A tyrosine is the only aromatic residue in this binding site, a mostly helical face of a STAS-like domain-containing protein from Nitrobacteraceae. Around it lies a mix of charged, polar and aliphatic side chains. All structures and outcomes here are computed, so a change in binding is a prediction and never a measurement.

The target sequence: MVMEMRERIVVARTSGRADTAEQGSRLYDALCNALARRDVIVELDFQSITTATSSFANLAFVQLLTRWPLAELKHRLRVVNSTRQINEMIKSRLEREGNSGKAVA

The starting design, an 88-residue minibinder: DPFKDVKKMVKLIKKKKKPIALLKLIEEFIKEIEKMQAQGAKHPLLDYLKRGLKYIKAVPGRTSKQIRRALEILVRVKEDTIKDLENN

Modelled complex:
């Protein structure tokens, strides 16, 4: 029997903003702690944040692919209260890395 | 300076065919970070990078392809970390 638990991470409280690699690393650590439990779905709340840099997205999200496959991250990470820019930054970086590794034999 | 040799690290990762060789390469990367810290480097991203390497090493049952892919991702993240440090 699989029990699913939800954990909400307010990004502004964790990182302050979404501008730097260090801020991304702080969110990465929180995400790793939450995702370490297999049944946790993480709700990422981007309230008060309108943009994210590529450095932030790489450190916070792309680095997760070193431990979890893209399909699992798509299931277990739920972005809320974000903007189009944030959604596209996260999606494009994760898909670039998650898909490109399959093409190399 | 291990950050300057990213291309060499990618080549080393691609040449290792066995999981145990890749795990040994992870240990070498961790040791290099620890050497930098012992020499006074205190950037918090070094601790996060070291933790990322430990997470990769800790996942059991991975194929060489899976380990190599994870290392290549971490190397790219490391490149972005270097760019961030140079802007400060």
């Amino acid at each position: 029997m699989v029990m699913e638990m939800r954990e909400r991470i307010v990004v502004a409280r964790t990182s302050g903003r979404a501008d730097t690699a260090e801020q991304g690393s702080r969110l990465y650590d929180a995400l790793c702690n939450a995702l370490a439990r297999r049944d946790v779905i993480v709700e990422l709340d981007f309230q008060s944040i309108t943009t994210a840099t590529s450095s932030f997205a790489n450190l916070a999200f792309v680095q997760l692919l070193t431990r979890w496959p893209l399909a699992e991250l798509k299931h277990r990470l739920r972005v809320v209260n974000s903007t189009r820019q944030i959604n596209e930054m996260i999606k494009s970086r994760l898909e670039r890395e998650g898909n490109s590794g399959k093409a190399v034999a | 300076d291990p950050f300057k040799d990213v291309k060499k690290m990618v080549k080393l990762i691609k040449k290792k065919k066995k999981p145990i060789a890749l795990l040994k390469l992870i240990e070498e990367f961790i040791k290099e970070i620890e050497k930098m810290q012992a020499q006074g480097a205190k950037h918090p991203l070094l601790d996060y990078l070291k933790r990322g390497l430990k997470y990769i090493k800790a996942v059991p049952g991975r194929t060489s392809k899976q380990i190599r892919r994870a290392l290549e991702i971490l190397v790219r993240v490391k490149e972005d970390t270097i760019k961030d440090l140079e802007n400060n």

The binder's third helix lies against that tyrosine, target Tyr28, while its fourth runs past target Leu59, Thr66 and Glu97. Each candidate mutates the running best, initially the starting design.

## Candidate 1

K65H+L74A+D84M changes the binder's fourth helix, where Leu74 rests against target Gln63 and Lys65 and Asp84 have no steady contact. The predicted effect is strongly negative. The complex cannot be modelled confidently, so losing leucine's bulk is only a possible cause.

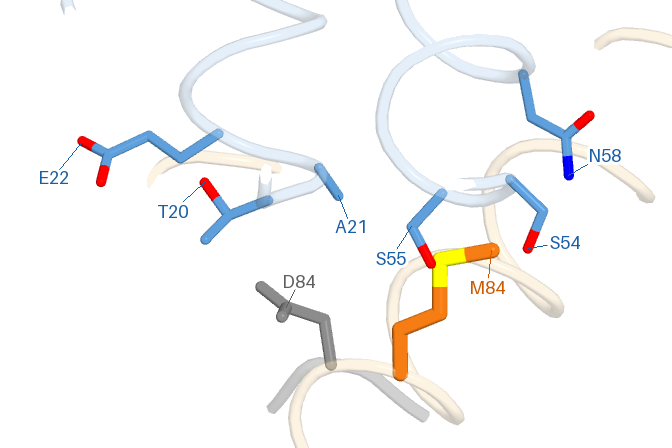
D84M laid onto the earlier pose near target Ser54, Ser55 and Asn58, with the old side chain gray, the new one orange and target residues blue. Dashes in these pictures mark polar contacts in a single prediction; some don't hold up in repeat predictions, and the text doesn't count them.

## Candidate 2

In P44R+V59W+K65F+R69Y, binder Pro44 meets target Glu22, Val59 grazes target Arg67, and Lys65 is unengaged. Arg69 bonds to target Glu97 and Ser100 and touches Gly101. The candidate ranks far worse. No reliable pose emerges, though three new aromatic side chains may be hard to accommodate.

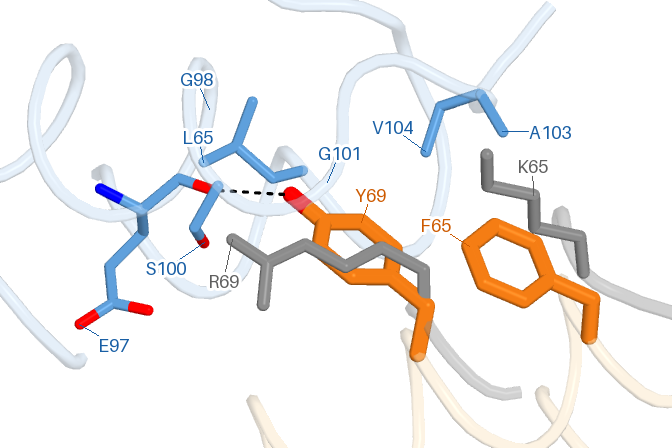
R69Y and K65F near target Leu65, Glu97 and Ser100.

## Candidate 3

R51H+K65R+D84F replaces binder Arg51, which forms a salt bridge with target Asp29, and two residues without steady partners. It underperforms in silico. Its placement is uncertain, but histidine, mostly neutral, would be a poor substitute in a salt bridge.

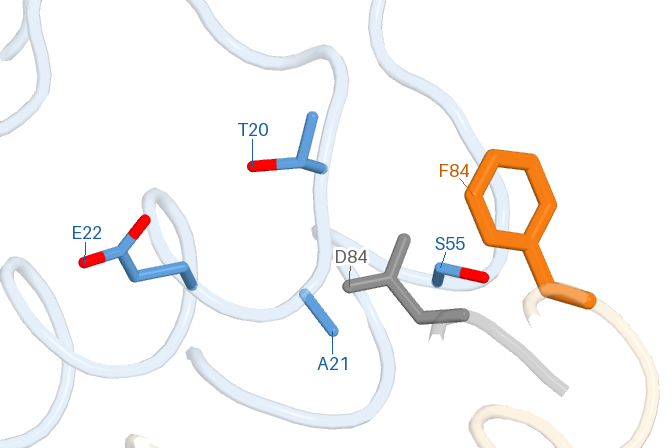
D84F laid onto the earlier pose near target Ala21, Glu22 and Ser55.

## Candidate 4

L45P+A70V+I73L alters binder Leu45, which has no steady contact, Ala70, against target Thr66, and Ile73, against target Leu65 and Thr66. This is predicted to weaken binding. Again there is no trustworthy pose; proline could disturb the third helix, or valine could crowd the interface. The starting design remains the running best.

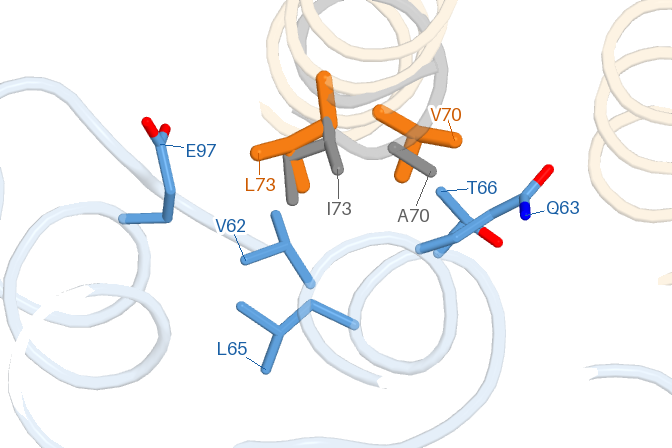
I73L and A70V near target Leu65 and Thr66.

## Candidate 5

M9I+Y48M+K78Y+D84E changes binder Tyr48, which lies on target Ser25, and three residues with no lasting target contact. The candidate ranks far better and becomes the running best.

Met48 spreads across target Ala21, Glu22 and Ser25, and Tyr78 covers target Leu59. Glu84 hydrogen-bonds to target Ser54 and Asn58 and pairs with Arg93, while binder Thr81 also bonds to Asn58. Ile9 stays out of contact. Added hydrophobic packing and a new polar network probably help, although no single mutation can take the credit.

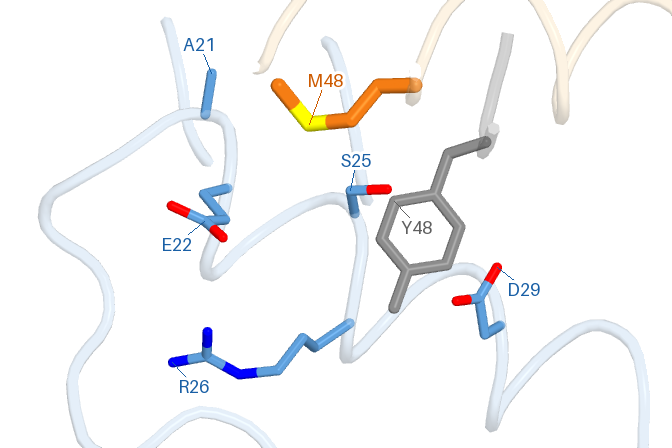
Y48M near target Ala21, Glu22 and Ser25.

## Candidate 6

R62H+R76K+T81S replaces binder Arg62, bonded to the backbone of target Thr66, and Arg76, paired with target Glu97. Thr81 touches target Ser55 and Leu59 and bonds to Asn58. The predicted effect is large and negative.

His62 and Ser81 only skim the target, and Lys76 loses the salt bridge and sits near the like charge of target Arg96. Binder Glu84 also releases target Asn58 and Arg93, suggesting that threonine's methyl group may help seat this end of the helix.

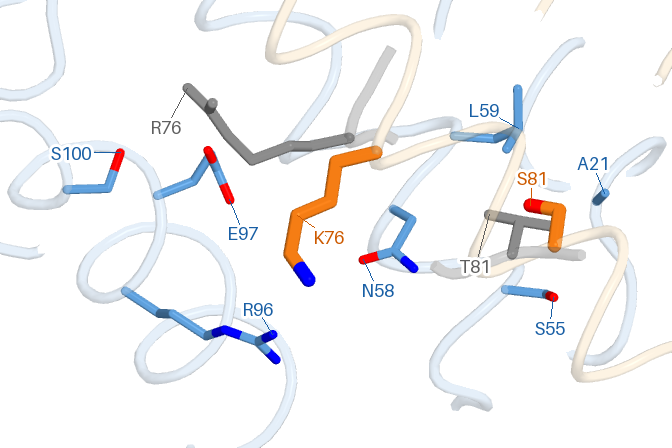
T81S and R76K near target Asn58, Leu59, Arg96 and Glu97.

## Candidate 7

M48D+Y55K+V59E puts charges in place of binder Met48, on target Ala21, Glu22 and Ser25, and Val59, on target Arg67. Tyr55 contacts target Tyr28, Cys32 and Arg67 and bonds to Asp29. The result ranks worse.

Asp48 bonds to target Ser25, while Lys55 and Glu59 form salt bridges with target Asp29 and Arg67. Yet packing shrinks, and binder Arg69 loses its bonds to target Glu97. Exposed ion pairs compete with water and may not repay the lost packing.

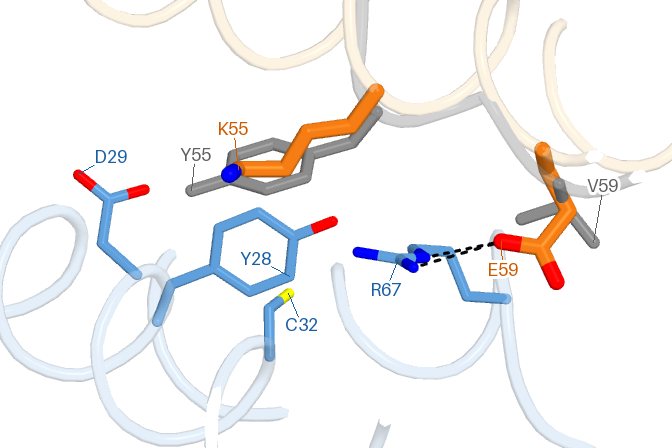
Y55K and V59E near target Tyr28, Asp29, Cys32 and Arg67.

## Candidate 8

In R51K+R62V+R76K+Y78F, the three binder arginines engage target Ser25 and Asp29, the Thr66 backbone, and Glu97, respectively; Tyr78 covers target Leu59. The predicted effect is neutral, and the running best stays.

Lys51 keeps both polar links and Phe78 keeps the packing, so charge and ring seem sufficient. Val62 loses contact and Lys76 nearly does, making those two arginines look dispensable. That shifts suspicion in candidate 6 toward T81S or the histidine.

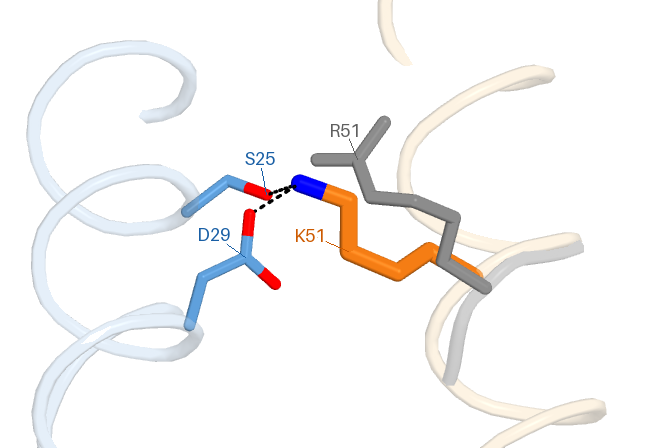
R51K near target Ser25 and Asp29.

## Candidate 9

V59M+R62M+V77I changes binder Val59, on target Arg67, and Arg62, bonded to target Thr66. Val77 nestles among target Asn58, Leu59, Val62 and Gln63. In silico, the candidate underperforms.

Met59 and Ile77 keep their partners and Met62 brushes target Thr66, but binder Thr81 and Glu84 both lose their bonds to target Asn58. Isoleucine's extra carbon may nudge the helix out of position.

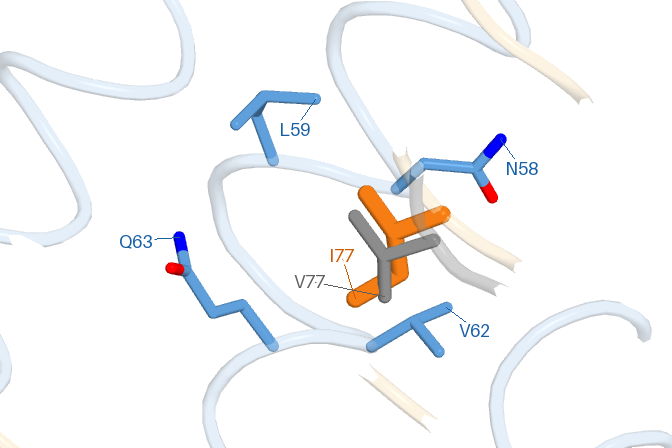
V77I among target Asn58, Leu59, Val62 and Gln63.

## Candidate 10

P44A+R76L+E84R replaces binder Pro44, just reaching target Glu22, Arg76, paired with target Glu97, and Glu84, linked to target Ser54, Asn58 and Arg93. It is predicted to weaken binding greatly. No dependable pose is found, but reversing the charge opposite Arg93 is a plausible cause.

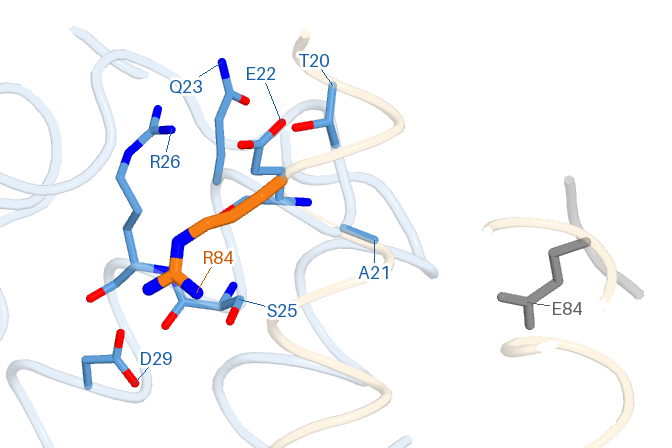
E84R laid onto the earlier pose near target Ala21, Glu22 and Ser25.

## Candidate 11

R51N+R62E+R76Y+V77Q removes the binder arginines facing target Asp29, Thr66 and Glu97, along with Val77, which touches four target residues. The candidate ranks much worse.

Asn51 holds target Asp29 by a hydrogen bond alone, Glu62 hardly reaches the target, and Tyr76 bonds to target Arg96. Gln77 retains only target Val62. A polar amide probably suits this partly hydrophobic spot poorly, and losing positive charge may add to the cost.

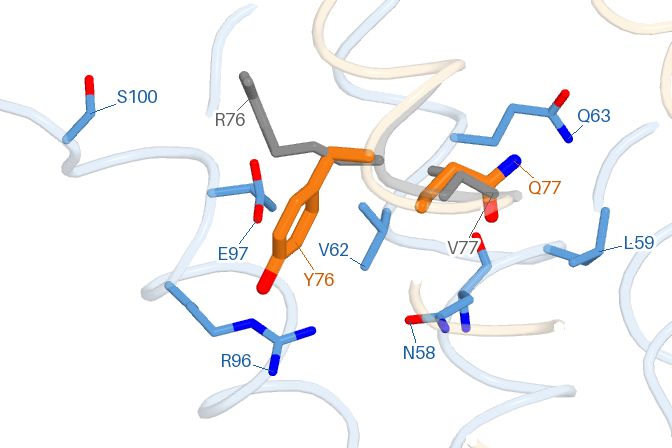
V77Q and R76Y near target Val62, Arg96 and Glu97.

## Candidate 12

R51K+V59L+R69Q+E84D alters binder Arg51, on target Ser25 and Asp29, Val59, on target Arg67, Arg69, bonded to target Glu97, and Glu84, in the network around target Asn58. The ranking is essentially unchanged, as is the running best.

Lys51 keeps its salt bridge, Leu59 its packing and Asp84 all three partners. Gln69 loses contact, so the arginine seems optional. Aspartate made no steady contact at 84 in the starting design, so its reach apparently depends on the surrounding residues.

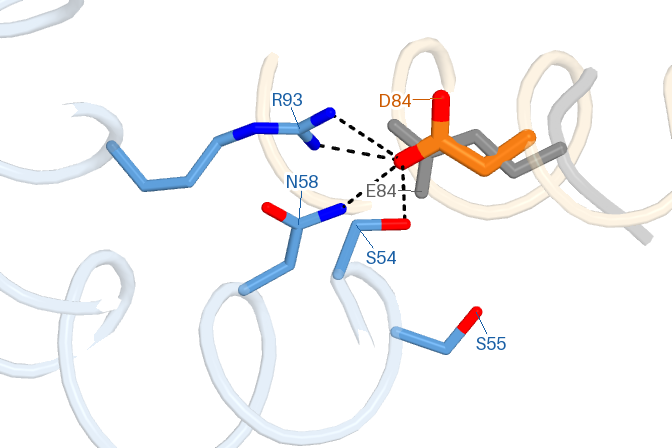
E84D near target Ser54, Asn58 and Arg93.

## Candidate 13

M48F+R51K+G52A+I67L changes binder Met48, across target Ala21, Glu22 and Ser25, and Arg51, on target Ser25 and Asp29. Gly52 skims target Gln63, and Ile67 has no steady partner. The predicted effect is negative.

Phe48 loses target Ala21, while Lys51 keeps its salt bridge and Ala52 and Leu67 add nothing. Binder Tyr55 and Val59 lose links to target Asp29 and Arg67. Since R51K was tolerated twice, the rigid ring or the added methyl at 52 may be shifting the third helix.

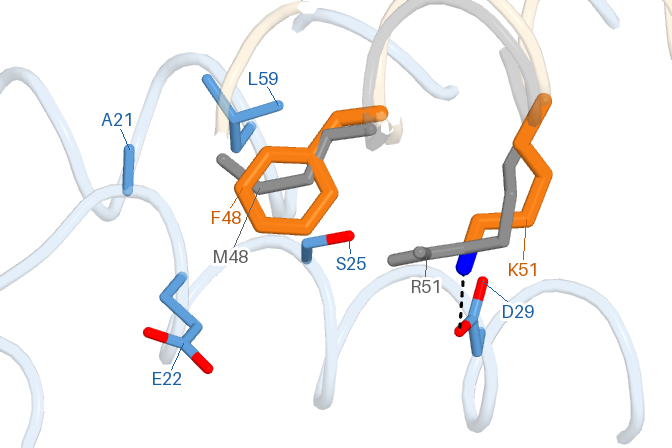
M48F and R51K near target Ala21, Ser25 and Asp29.

## Candidate 14

L45K+M48F+T81S replaces binder Leu45, grazing target Ala21, Met48, on target Ala21, Glu22 and Ser25, and Thr81, on target Ser55, Asn58 and Leu59. It underperforms by a wide margin in silico.

Lys45 makes only glancing contact, Phe48 again misses target Ala21, and Ser81 again loses both packing and hydrogen bond. These repeats suggest that methionine and threonine fit better, without separating their contributions.

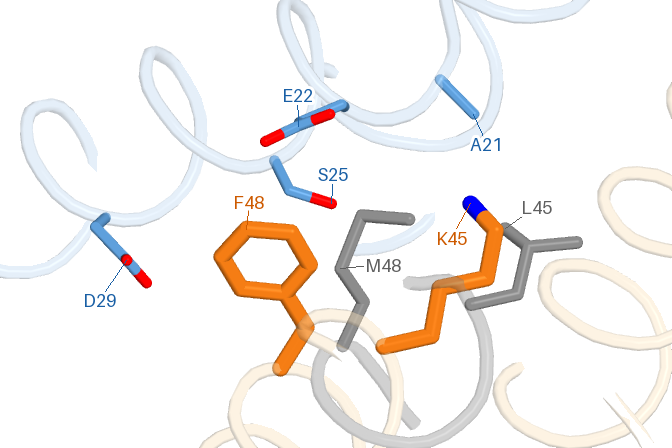
M48F and L45K near target Ala21, Glu22 and Ser25.

## Candidate 15

In I9L+R62M+D80S+L85E, binder Ile9 is out of contact, Arg62 bonds to target Thr66, Asp80 pairs with target Arg96, and Leu85 brushes target Ser55. The set ranks worse.

Ser80 trades the salt bridge for a hydrogen bond to target Asn58, and the other new residues make little or no contact. Binder Met48 shifts toward target Leu59, and Tyr55 leaves target Tyr28. The lost ion pair and altered packing may both contribute.

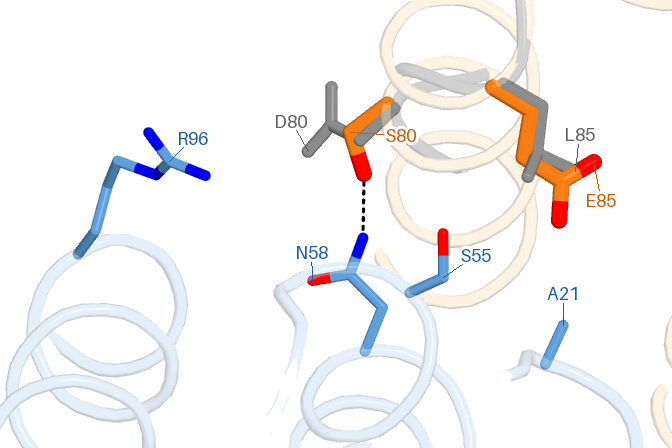
D80S and L85E near target Ser55, Asn58 and Arg96.

## Candidate 16

P19R+F29L+D47K changes a loop and the second and third helices of the binder, at positions with no steady target contact. It outperforms the running best in silico and replaces it.

The new residues also stay clear of the target, and binder Glu84 gains a hydrogen bond to target Ser55. Contacts explain little here; the binder's fold or more positive charge might matter.

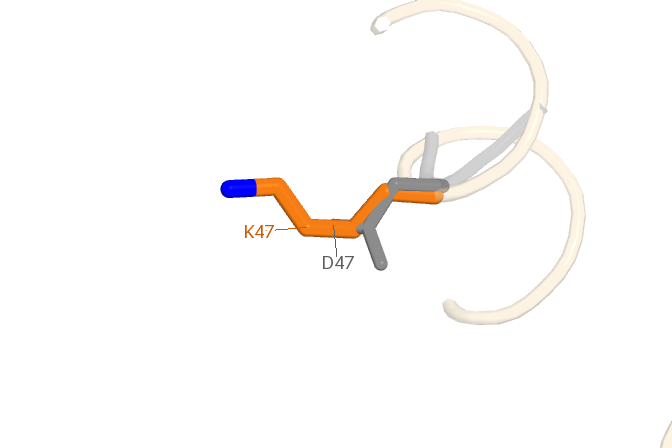
D47K, with no target residue close enough to be drawn.

## Candidate 17

I56S+R69S+A70H+I73Y replaces binder Ile56, Ala70 and Ile73, which all press on target Thr66, with Ile73 also reaching Leu65 and Glu97. Arg69 bonds to target Glu97 and touches Gly101. The predicted effect is strongly negative.

Both serines lose contact. His70 bonds to the backbone of target Thr66, and Tyr73 retains target Leu65 and Thr66 but not Glu97. As Arg69 seemed optional earlier, disruption of the compact hydrophobic cluster is the likelier cause.

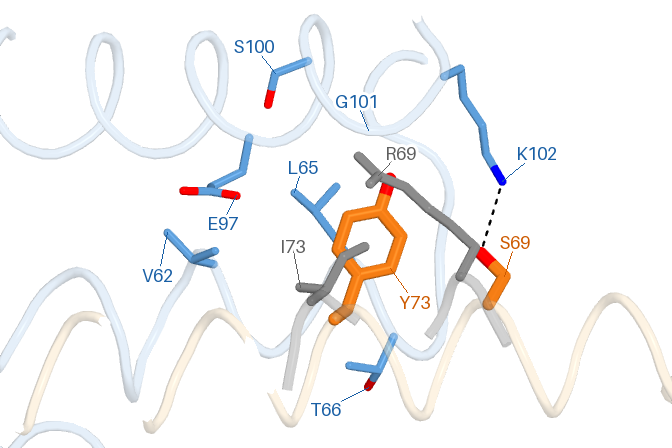
I73Y and R69S near target Leu65, Thr66 and Glu97.

## What the target wants

The overall best is candidate 16, which carries M9I+P19R+F29L+D47K+Y48M+K78Y+D84E. It ranks far better than the start, and its predicted interface is confident.

The final sequence: DPFKDVKKIVKLIKKKKKRIALLKLIEELIKEIEKMQAQGAKHPLLKMLKRGLKYIKAVPGRTSKQIRRALEILVRVYEDTIKELENN

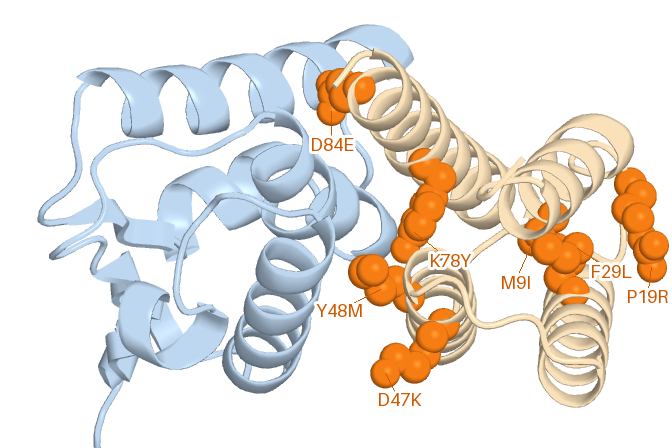
The final complex, with the target pale blue, the binder pale orange and side chains that differ from the start as orange spheres.

No mutation is tested alone, so these preferences are inferences. The predictions favor a compact hydrophobic center: binder Ile56, Ala70 and Ile73 around target Thr66, Val77 among target Asn58 to Gln63, and an aromatic ring at binder position 78 over target Leu59. On the third helix, they favor flexible Met48, arginine or lysine at 51 opposite target Asp29, and Tyr55 against target Tyr28. At the end of the fourth helix, they favor Thr81 at target Asn58 and acidic residues at binder positions 80 and 84 facing target Arg96 and Arg93.

The binder's arginines at 62, 69 and 76 appear more negotiable. The predictions argue against serine at 81, phenylalanine at 48, a hydrophobic or positive residue at 84, larger or polar residues in the hydrophobic center, and trading broad packing for exposed salt bridges.